# Tuning a minibinder against an anti-sigma-factor antagonist

The target is an anti-sigma-factor antagonist from Ectothiorhodospiraceae, possibly just one domain of the protein.

Target sequence: MSRAGGKQAQLESTGEAGRFQLSGDLSFETVPGLWAEAERLFRGSGDVELDLGAVARTDSAGLALLVALTRRAAQHDQAIRFCHFPEQLRAMARLSGLADFLQLAPEKA

Its binding site is mostly helical. Hydrophobic residues such as F28, W35, V67, L95, L98 and F101 lie alongside small ones, including S60, A61 and A64, and the polar R71 and Q75.

We start from a helical minibinder of 70 residues: MSFKEKIRRRMREVIDKMERKKEKGEEAKIILNMVKFLKKFFDEFGDEGENDEFDERLLRWLERLAKRLA

This is the structural model for those sequences.
């Protein structure tokens, strides 16, 4: 779900099983909708790979979303990986001590 | 007490400590806002299921944050 006017975010299947893309702005306003989409899309998916390369802007709400998704995956015996982790999110994860918490893909594929 | 209840208690404790200390750096703002948002997720969506290993790691992380503020 997204909004017109500049605060937009979307979570979509890439068309390949278990692979999804997150795009747009991750913020307090967009993250609840992204969570709702994850609940719908990840159900029954098996392992999840979430591509973050199209994330334009993010803040601590975005980081919190990723931690919550990781917890959700663990509760469902799903593995979740994040690809193309934005440097801003990586910096925030390091500052908060959460870098080891998230399943970050290596900087090179 | 369940891991969920321990986590809620620790999140409240971290938030209270950070707000009491009134730290204003960028790092402190990032951490405080992130814990507040995680608590919101946990309160609204986190009651289903249980994964003791992940929740134990989360609790340890919260305890480390609380010690940083001591």
């Amino acid at each position: 779900m997204s909004r017109a006017g500049g605060k937009q975010a979307q979570l979509e299947s890439t068309g390949e099983a278990g692979r999804f893309q997150l795009s747009g702005d991750l913020s307090f306003e967009t993250v609840p909708g992204l969570w709702a989409e994850a609940e719908r899309l990840f159900r029954g998916s098996g392992d999840v790979e979430l591509d973050l390369g199209a994330v334009a802007r993010t803040d601590s709400a975005g980081l919190a979303l990723l931690v919550a998704l990781t917890r959700r995956a663990a509760q469902h015996d799903q593995a979740i990986r994040f690809c193309h982790f934005p440097e801003q999110l990586r910096a925030m994860a390091r500052l908060s001590g959460l870098a080891d918490f998230l399943q970050l893909a290596p900087e090179k594929a | 007490m369940s891991f969920k209840e321990k986590i809620r208690r620790r999140m409240r404790e971290v938030i209270d400590k950070m707000e009491r200390k009134k730290e204003k750096g960028e790092e402190a703002k990032i951490i405080l806002n992130m814990v507040k948002f995680l608590k919101k997720f946990f309160d609204e969506f986190g009651d289903e299921g249980e994964n003791d290993e992940f929740d134990e790691r989360l609790l340890r992380w919260l305890e480390r944050l609380a010690k940083r503020l001591a």

All structures and binding effects here are predicted by computer, not measured. Each design mutates the reference, meaning the best binder so far, which is initially the starting sequence. Mutations always refer to the binder.

## 1. E27I, F45Y, G49L, W61I

Checked in silico, E27I, F45Y, G49L and W61I together look like a large downgrade. In the reference, E27 rests on target L95, loop residues F45 and G49 lie by target W35 and Q75, and W61 hydrogen-bonds to the target's S96 backbone. Isoleucine cannot make that bond, but with no reliable pose we cannot single out a cause.

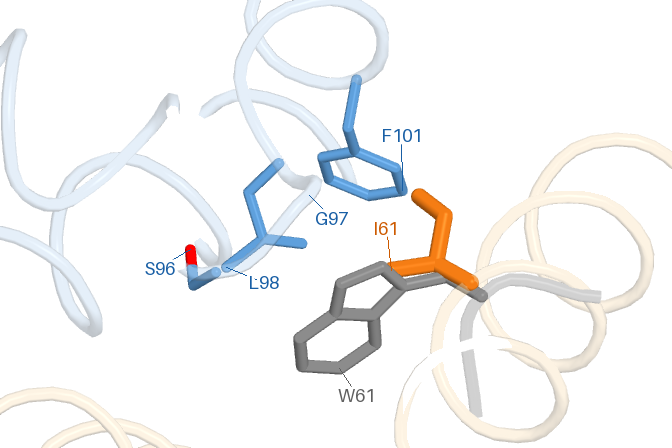
W61I near target S96, G97 and L98, with the old side chain gray, the new one orange and target residues blue. Throughout, dashed lines are the polar contacts of just the one model drawn; the text goes by what most predictions agree on, which may be fewer bonds.

## 2. N33Y, F45N, W61Y

With N33Y, F45N and W61Y, predicted affinity falls far below the reference. N33 only grazes target S60, whereas F45 and W61 lay rings against target W35 and L98. Losing the ring at 45 may hurt, though the new pose is too uncertain to tell.

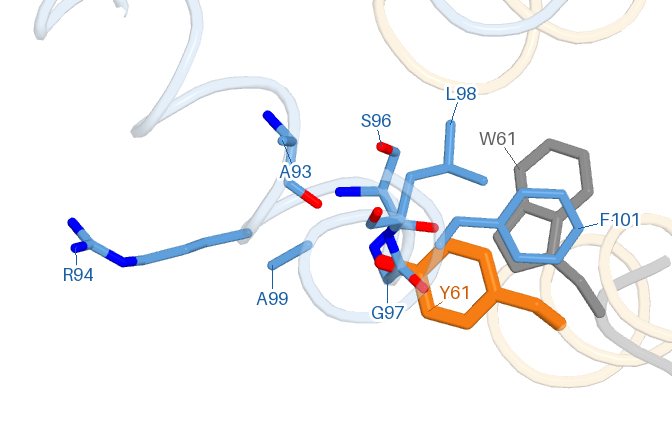
W61Y, laid onto the earlier design's pose, near target S96, G97 and L98.

## 3. F37W, F45W, D55R, R57N

When F37W, F45W, D55R and R57N are applied, binding should weaken greatly. No trustworthy pose emerges. Tryptophan may crowd the space F37 fills among target F28, V31, A61 and A64, and D55R replaces a salt bridge to target R71 with a like charge.

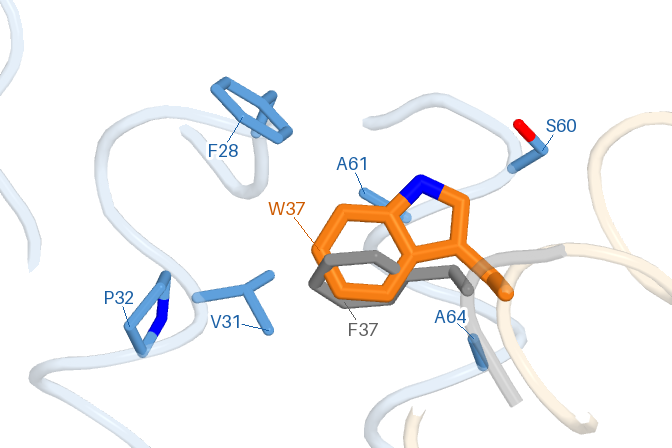
F37W among target F28, V31, A61 and A64.

## 4. F41I, F45Y, R57K

The F41I, F45Y, R57K variant is predicted to bind worse, so it is dropped. In helix 2, I41 keeps target W35 and A68 but loses V31 and L65. Y45 adds target P32, and K57 still meets target F101. Thinner packing at 41 might matter in this combination, but no mutation is isolated.

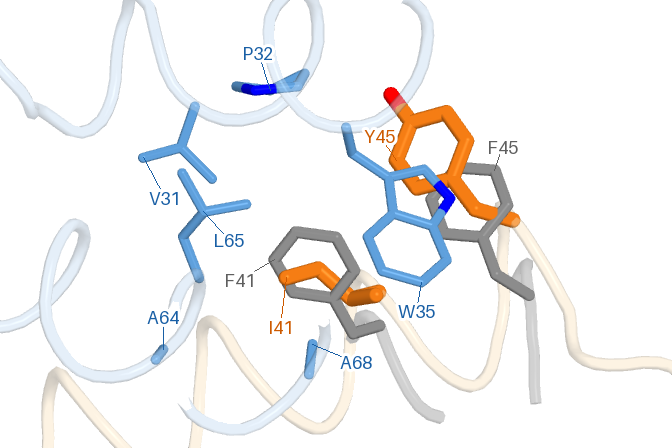
F41I and F45Y beside target V31, P32, W35 and A68.

## 5. L38V

L38V versus the reference: far weaker in the prediction. L38 reaches from helix 2 to target A64 and V67, and the variant has no dependable pose. Valine is shorter and less suited to a helix, so it probably cannot fill this hydrophobic spot.

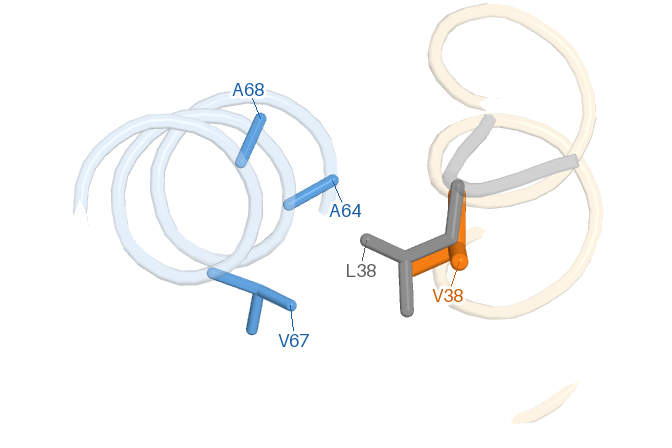
L38V facing target A64, V67 and A68.

## 6. E27D, K40M, L65F

The binder is changed by E27D, K40M and L65F, and the predicted result is impaired binding. D27 still touches target L95, M40 brushes target P32 instead of F28, and F65 loses a faint contact with target S96. Binder I31, W61 and R64 also lose contacts at target S96 and G97, suggesting that this edge loosens.

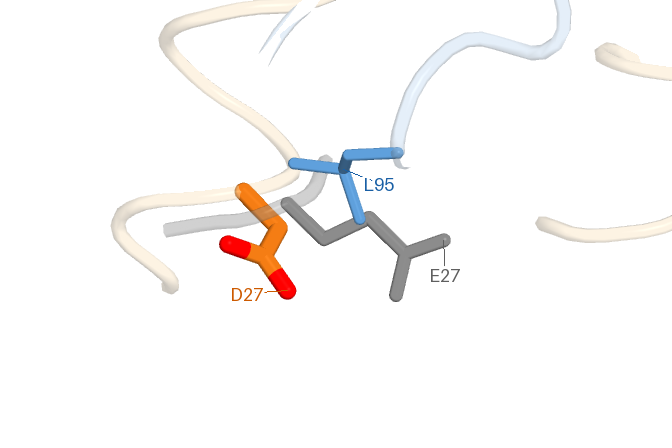
E27D beside target L95.

## 7. L58H

L58H looks like a downgrade in silico. L58, in helix 3, presses against target F101, while histidine only skims F101 and R71. Binder F41 and W61 lose some packing too. A polar ring seems a poor replacement for leucine here.

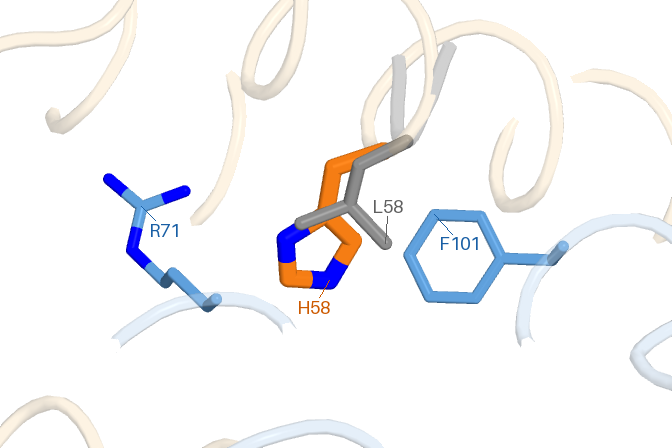
L58H near target R71 and F101.

## 8. K4H

With K4H, predicted affinity roughly matches the reference, which stays. Either residue, out on helix 1, hardly reaches target R71. Binder R64 loses its hydrogen bond to the target's G97 backbone at no apparent cost.

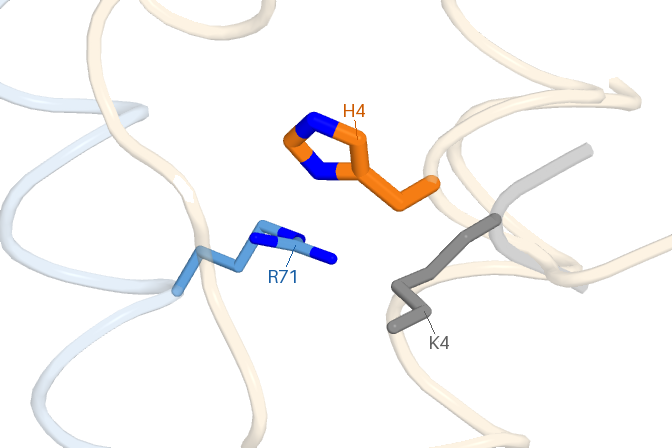
K4H near target R71.

## 9. F37Y, K40H, E48L, F54Y

Applying F37Y, K40H, E48L and F54Y should weaken binding. Both tyrosines add a hydroxyl to a ring already in contact, with target F28 and A61 at position 37 and target R71 and F101 at 54. Crowding is plausible, but the pose is unreliable, and the changes near target F28 and Q75 at 40 and 48 may also contribute.

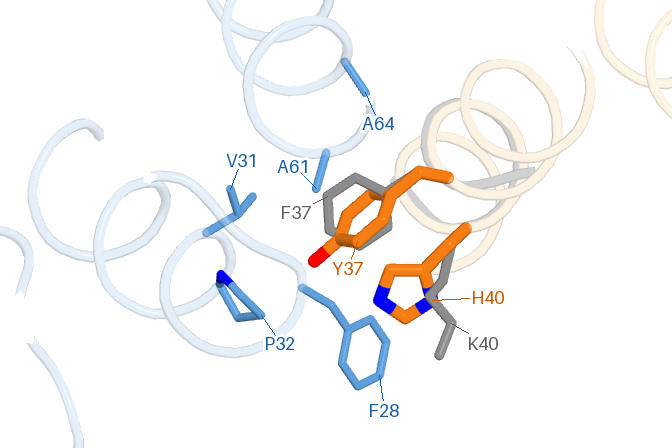
F37Y and K40H near target F28, V31, P32 and A61.

## 10. R57W

The R57W variant is dropped, as it is expected to bind worse. Tryptophan keeps target F101 and adds L98, and binder D52 gains a salt bridge to target R71. However, binder F42 loses that arginine and N51 loses target A74. The local gain seems to be paid for elsewhere.

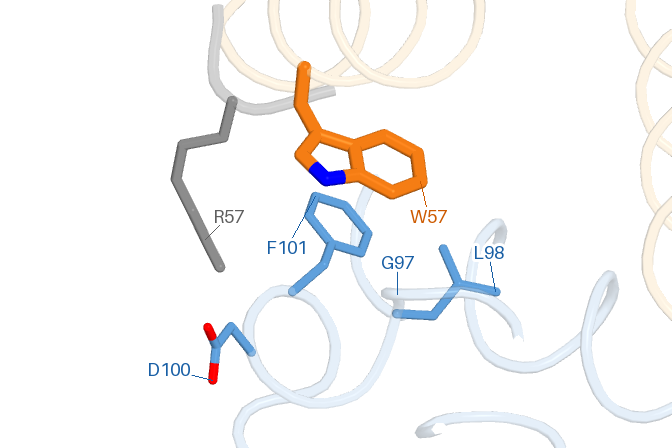
R57W beside target L98, D100 and F101.

## 11. R57M

R57M against the reference: weaker, as modelled. Methionine lies on target F101 just as arginine does, so the contacts do not explain the loss. Arginine's charged tip may be useful near target D100.

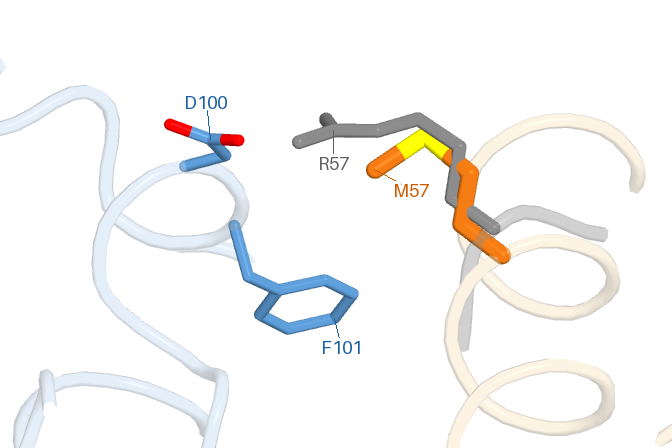
R57M beside target D100 and F101.

## 12. I30V

Changing the binder by I30V has essentially no predicted effect, and the reference stands. Valine keeps the contact from helix 2 to target M92, so the extra carbon seems dispensable. Binder R64 again loses its bond to target G97.

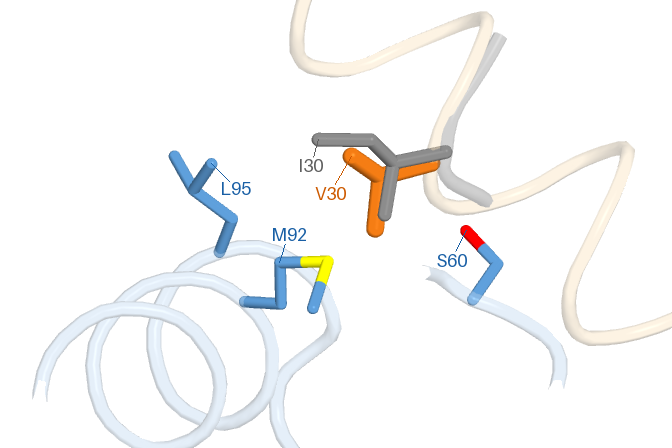
I30V near target M92 and L95.

## 13. F54L, L58I, R68D

Checked computationally, F54L, L58I and R68D look like a step down. L54 keeps target A74 and F101 but gives up T70 and R71. I58 picks up R71, while D68 loses a slight touch on target L95. These shifts along helix 3 do not identify a culprit.

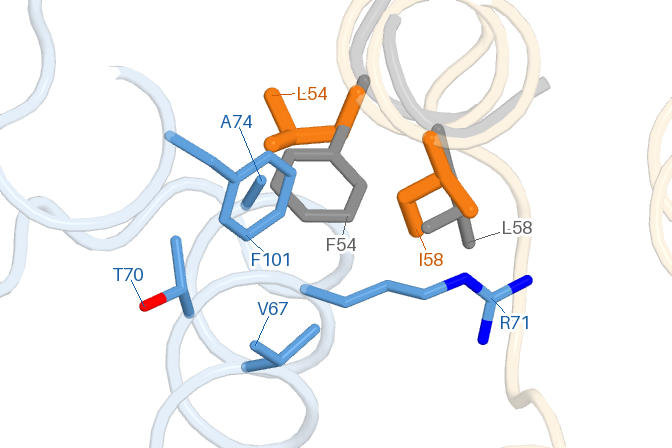
F54L and L58I near target T70, R71, A74 and F101.

## 14. E27Q, E50L, F54Q, R64K

E27Q, E50L, F54Q and R64K sharply lower predicted affinity. Glutamine replaces a ring that spans target T70, R71, A74 and F101. The other mutations alter smaller contacts with target L95, Q75 and G97. Without a credible pose, the cause remains open.

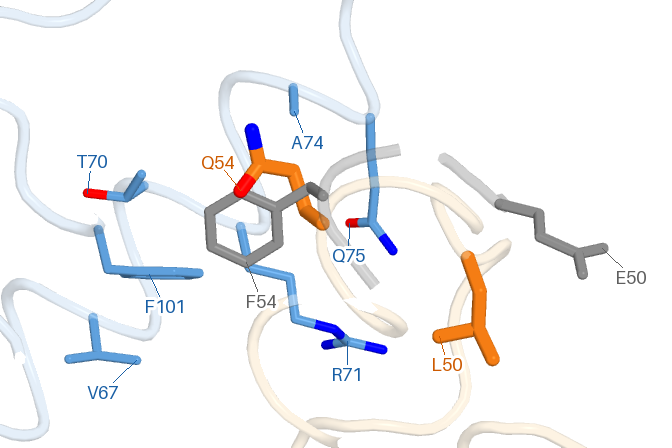
F54Q and E50L near target R71, A74, Q75 and F101.

## 15. F37H

When F37H is applied, binding should strengthen, and this design becomes the reference. Histidine keeps target F28 and A61, leaves V31 and A64, and gains S60. A smaller, polar ring plausibly suits the serine, which also fits the poor showing of designs with the bulkier W37 and Y37.

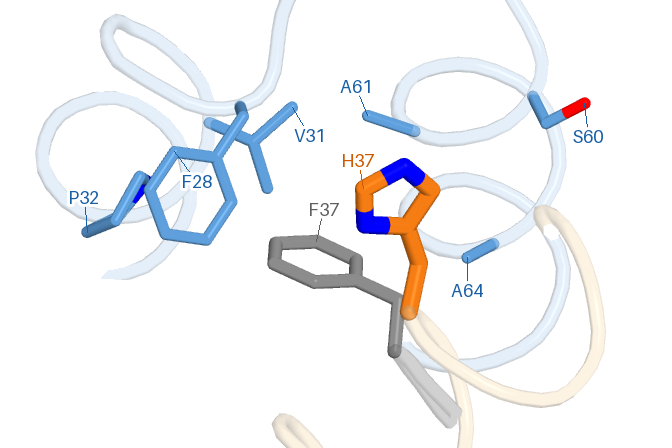
F37H among target F28, S60, A61 and A64.

## 16. F45M, R57K, L65P

The F45M, R57K, L65P variant is predicted to bind worse than the new reference and is dropped. M45 and K57 retain target W35 and F101, but P65 no longer grazes target S96. Binder G46 loses its backbone bond to target R71, while G49 gains one to target Q75. Proline may also distort helix 3.

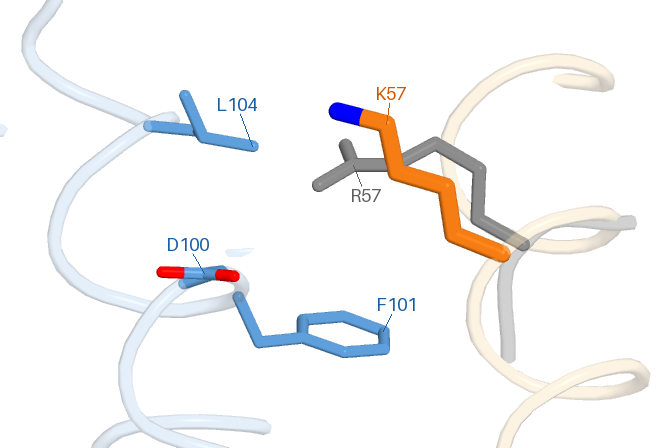
R57K beside target D100 and F101.

## 17. I31L, M34L, F45Y

I31L, M34L and F45Y versus the reference: predicted stronger, so all three carry forward. L31 keeps target S96, L34 keeps target L63 and A64 but not L98, and Y45 stays on target W35. Binder I30 gains target L95 while losing a backbone bond to S60, and F41 gains target A64. Helix 2 may settle better, though no mutation earns the credit alone.

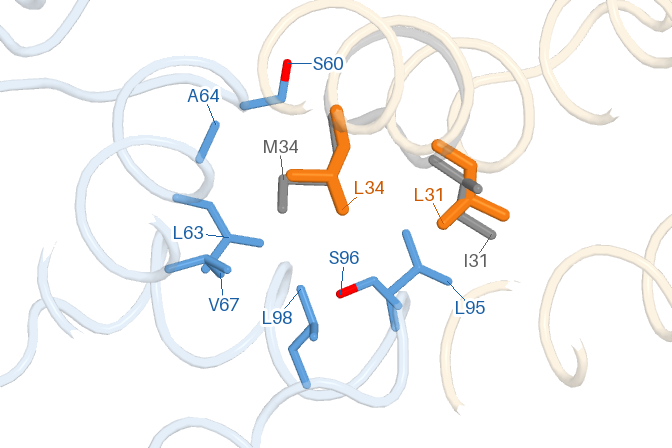
M34L and I31L near target L63, A64, S96 and L98.

## 18. F41I, D47S, F54T, W61V

The binder is changed by F41I, D47S, F54T and W61V, and a large predicted enhancement makes this the reference. I41 retains only target V31 and A64, T54 keeps target R71, A74 and F101, and position 47 remains out of contact. V61 meets target G97 and L98 without the tryptophan's hydrogen bond.

Binder H37 now hydrogen-bonds to target S60 and the A61 backbone, perhaps because trimming three aromatics lets the helices reseat. F41I also appears in the weaker design 4, so its value may depend on its companions.

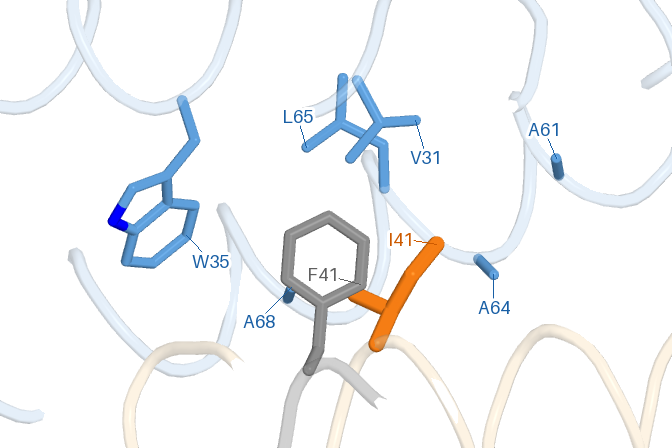
F41I among target V31, W35, A64 and A68.

## What the target wants

Design 18 is the best overall, predicted to bind far better than the start, with a confidently modelled interface. It carries I31L, M34L, F37H, F41I, F45Y, D47S, F54T and W61V.

Final sequence: MSFKEKIRRRMREVIDKMERKKEKGEEAKILLNLVKHLKKIFDEYGSEGENDETDERLLRVLERLAKRLA

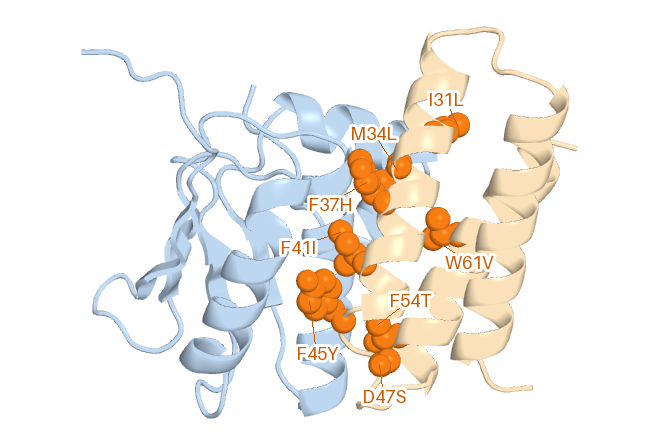
The final complex, with the target pale blue, the binder pale orange and side chains that differ from the start as orange spheres.

On binder helix 2, the predictions favor aliphatic residues at 30, 31 and 34 against target M92, L95, S96 and L63. They favor histidine at 37 by target S60 and A61, and leucine at 38 on target A64 and V67. In the loop, the best design keeps a ring at 45 on target W35.

On helix 3, the predictions favor L58 and R57 against target F101, with R57 also bonding to the target's D100 and F101 backbone. The best design retains binder D55's salt bridge to target R71 and uses compact, branched residues at 41, 54 and 61, which are supported only as a set.

The clearest things to avoid, judging from single mutations, are valine at 38, histidine at 58, and methionine or tryptophan at 57. Larger rings at 37, a positive charge at 55 and proline in helix 3 are suspect, though tested only in combinations.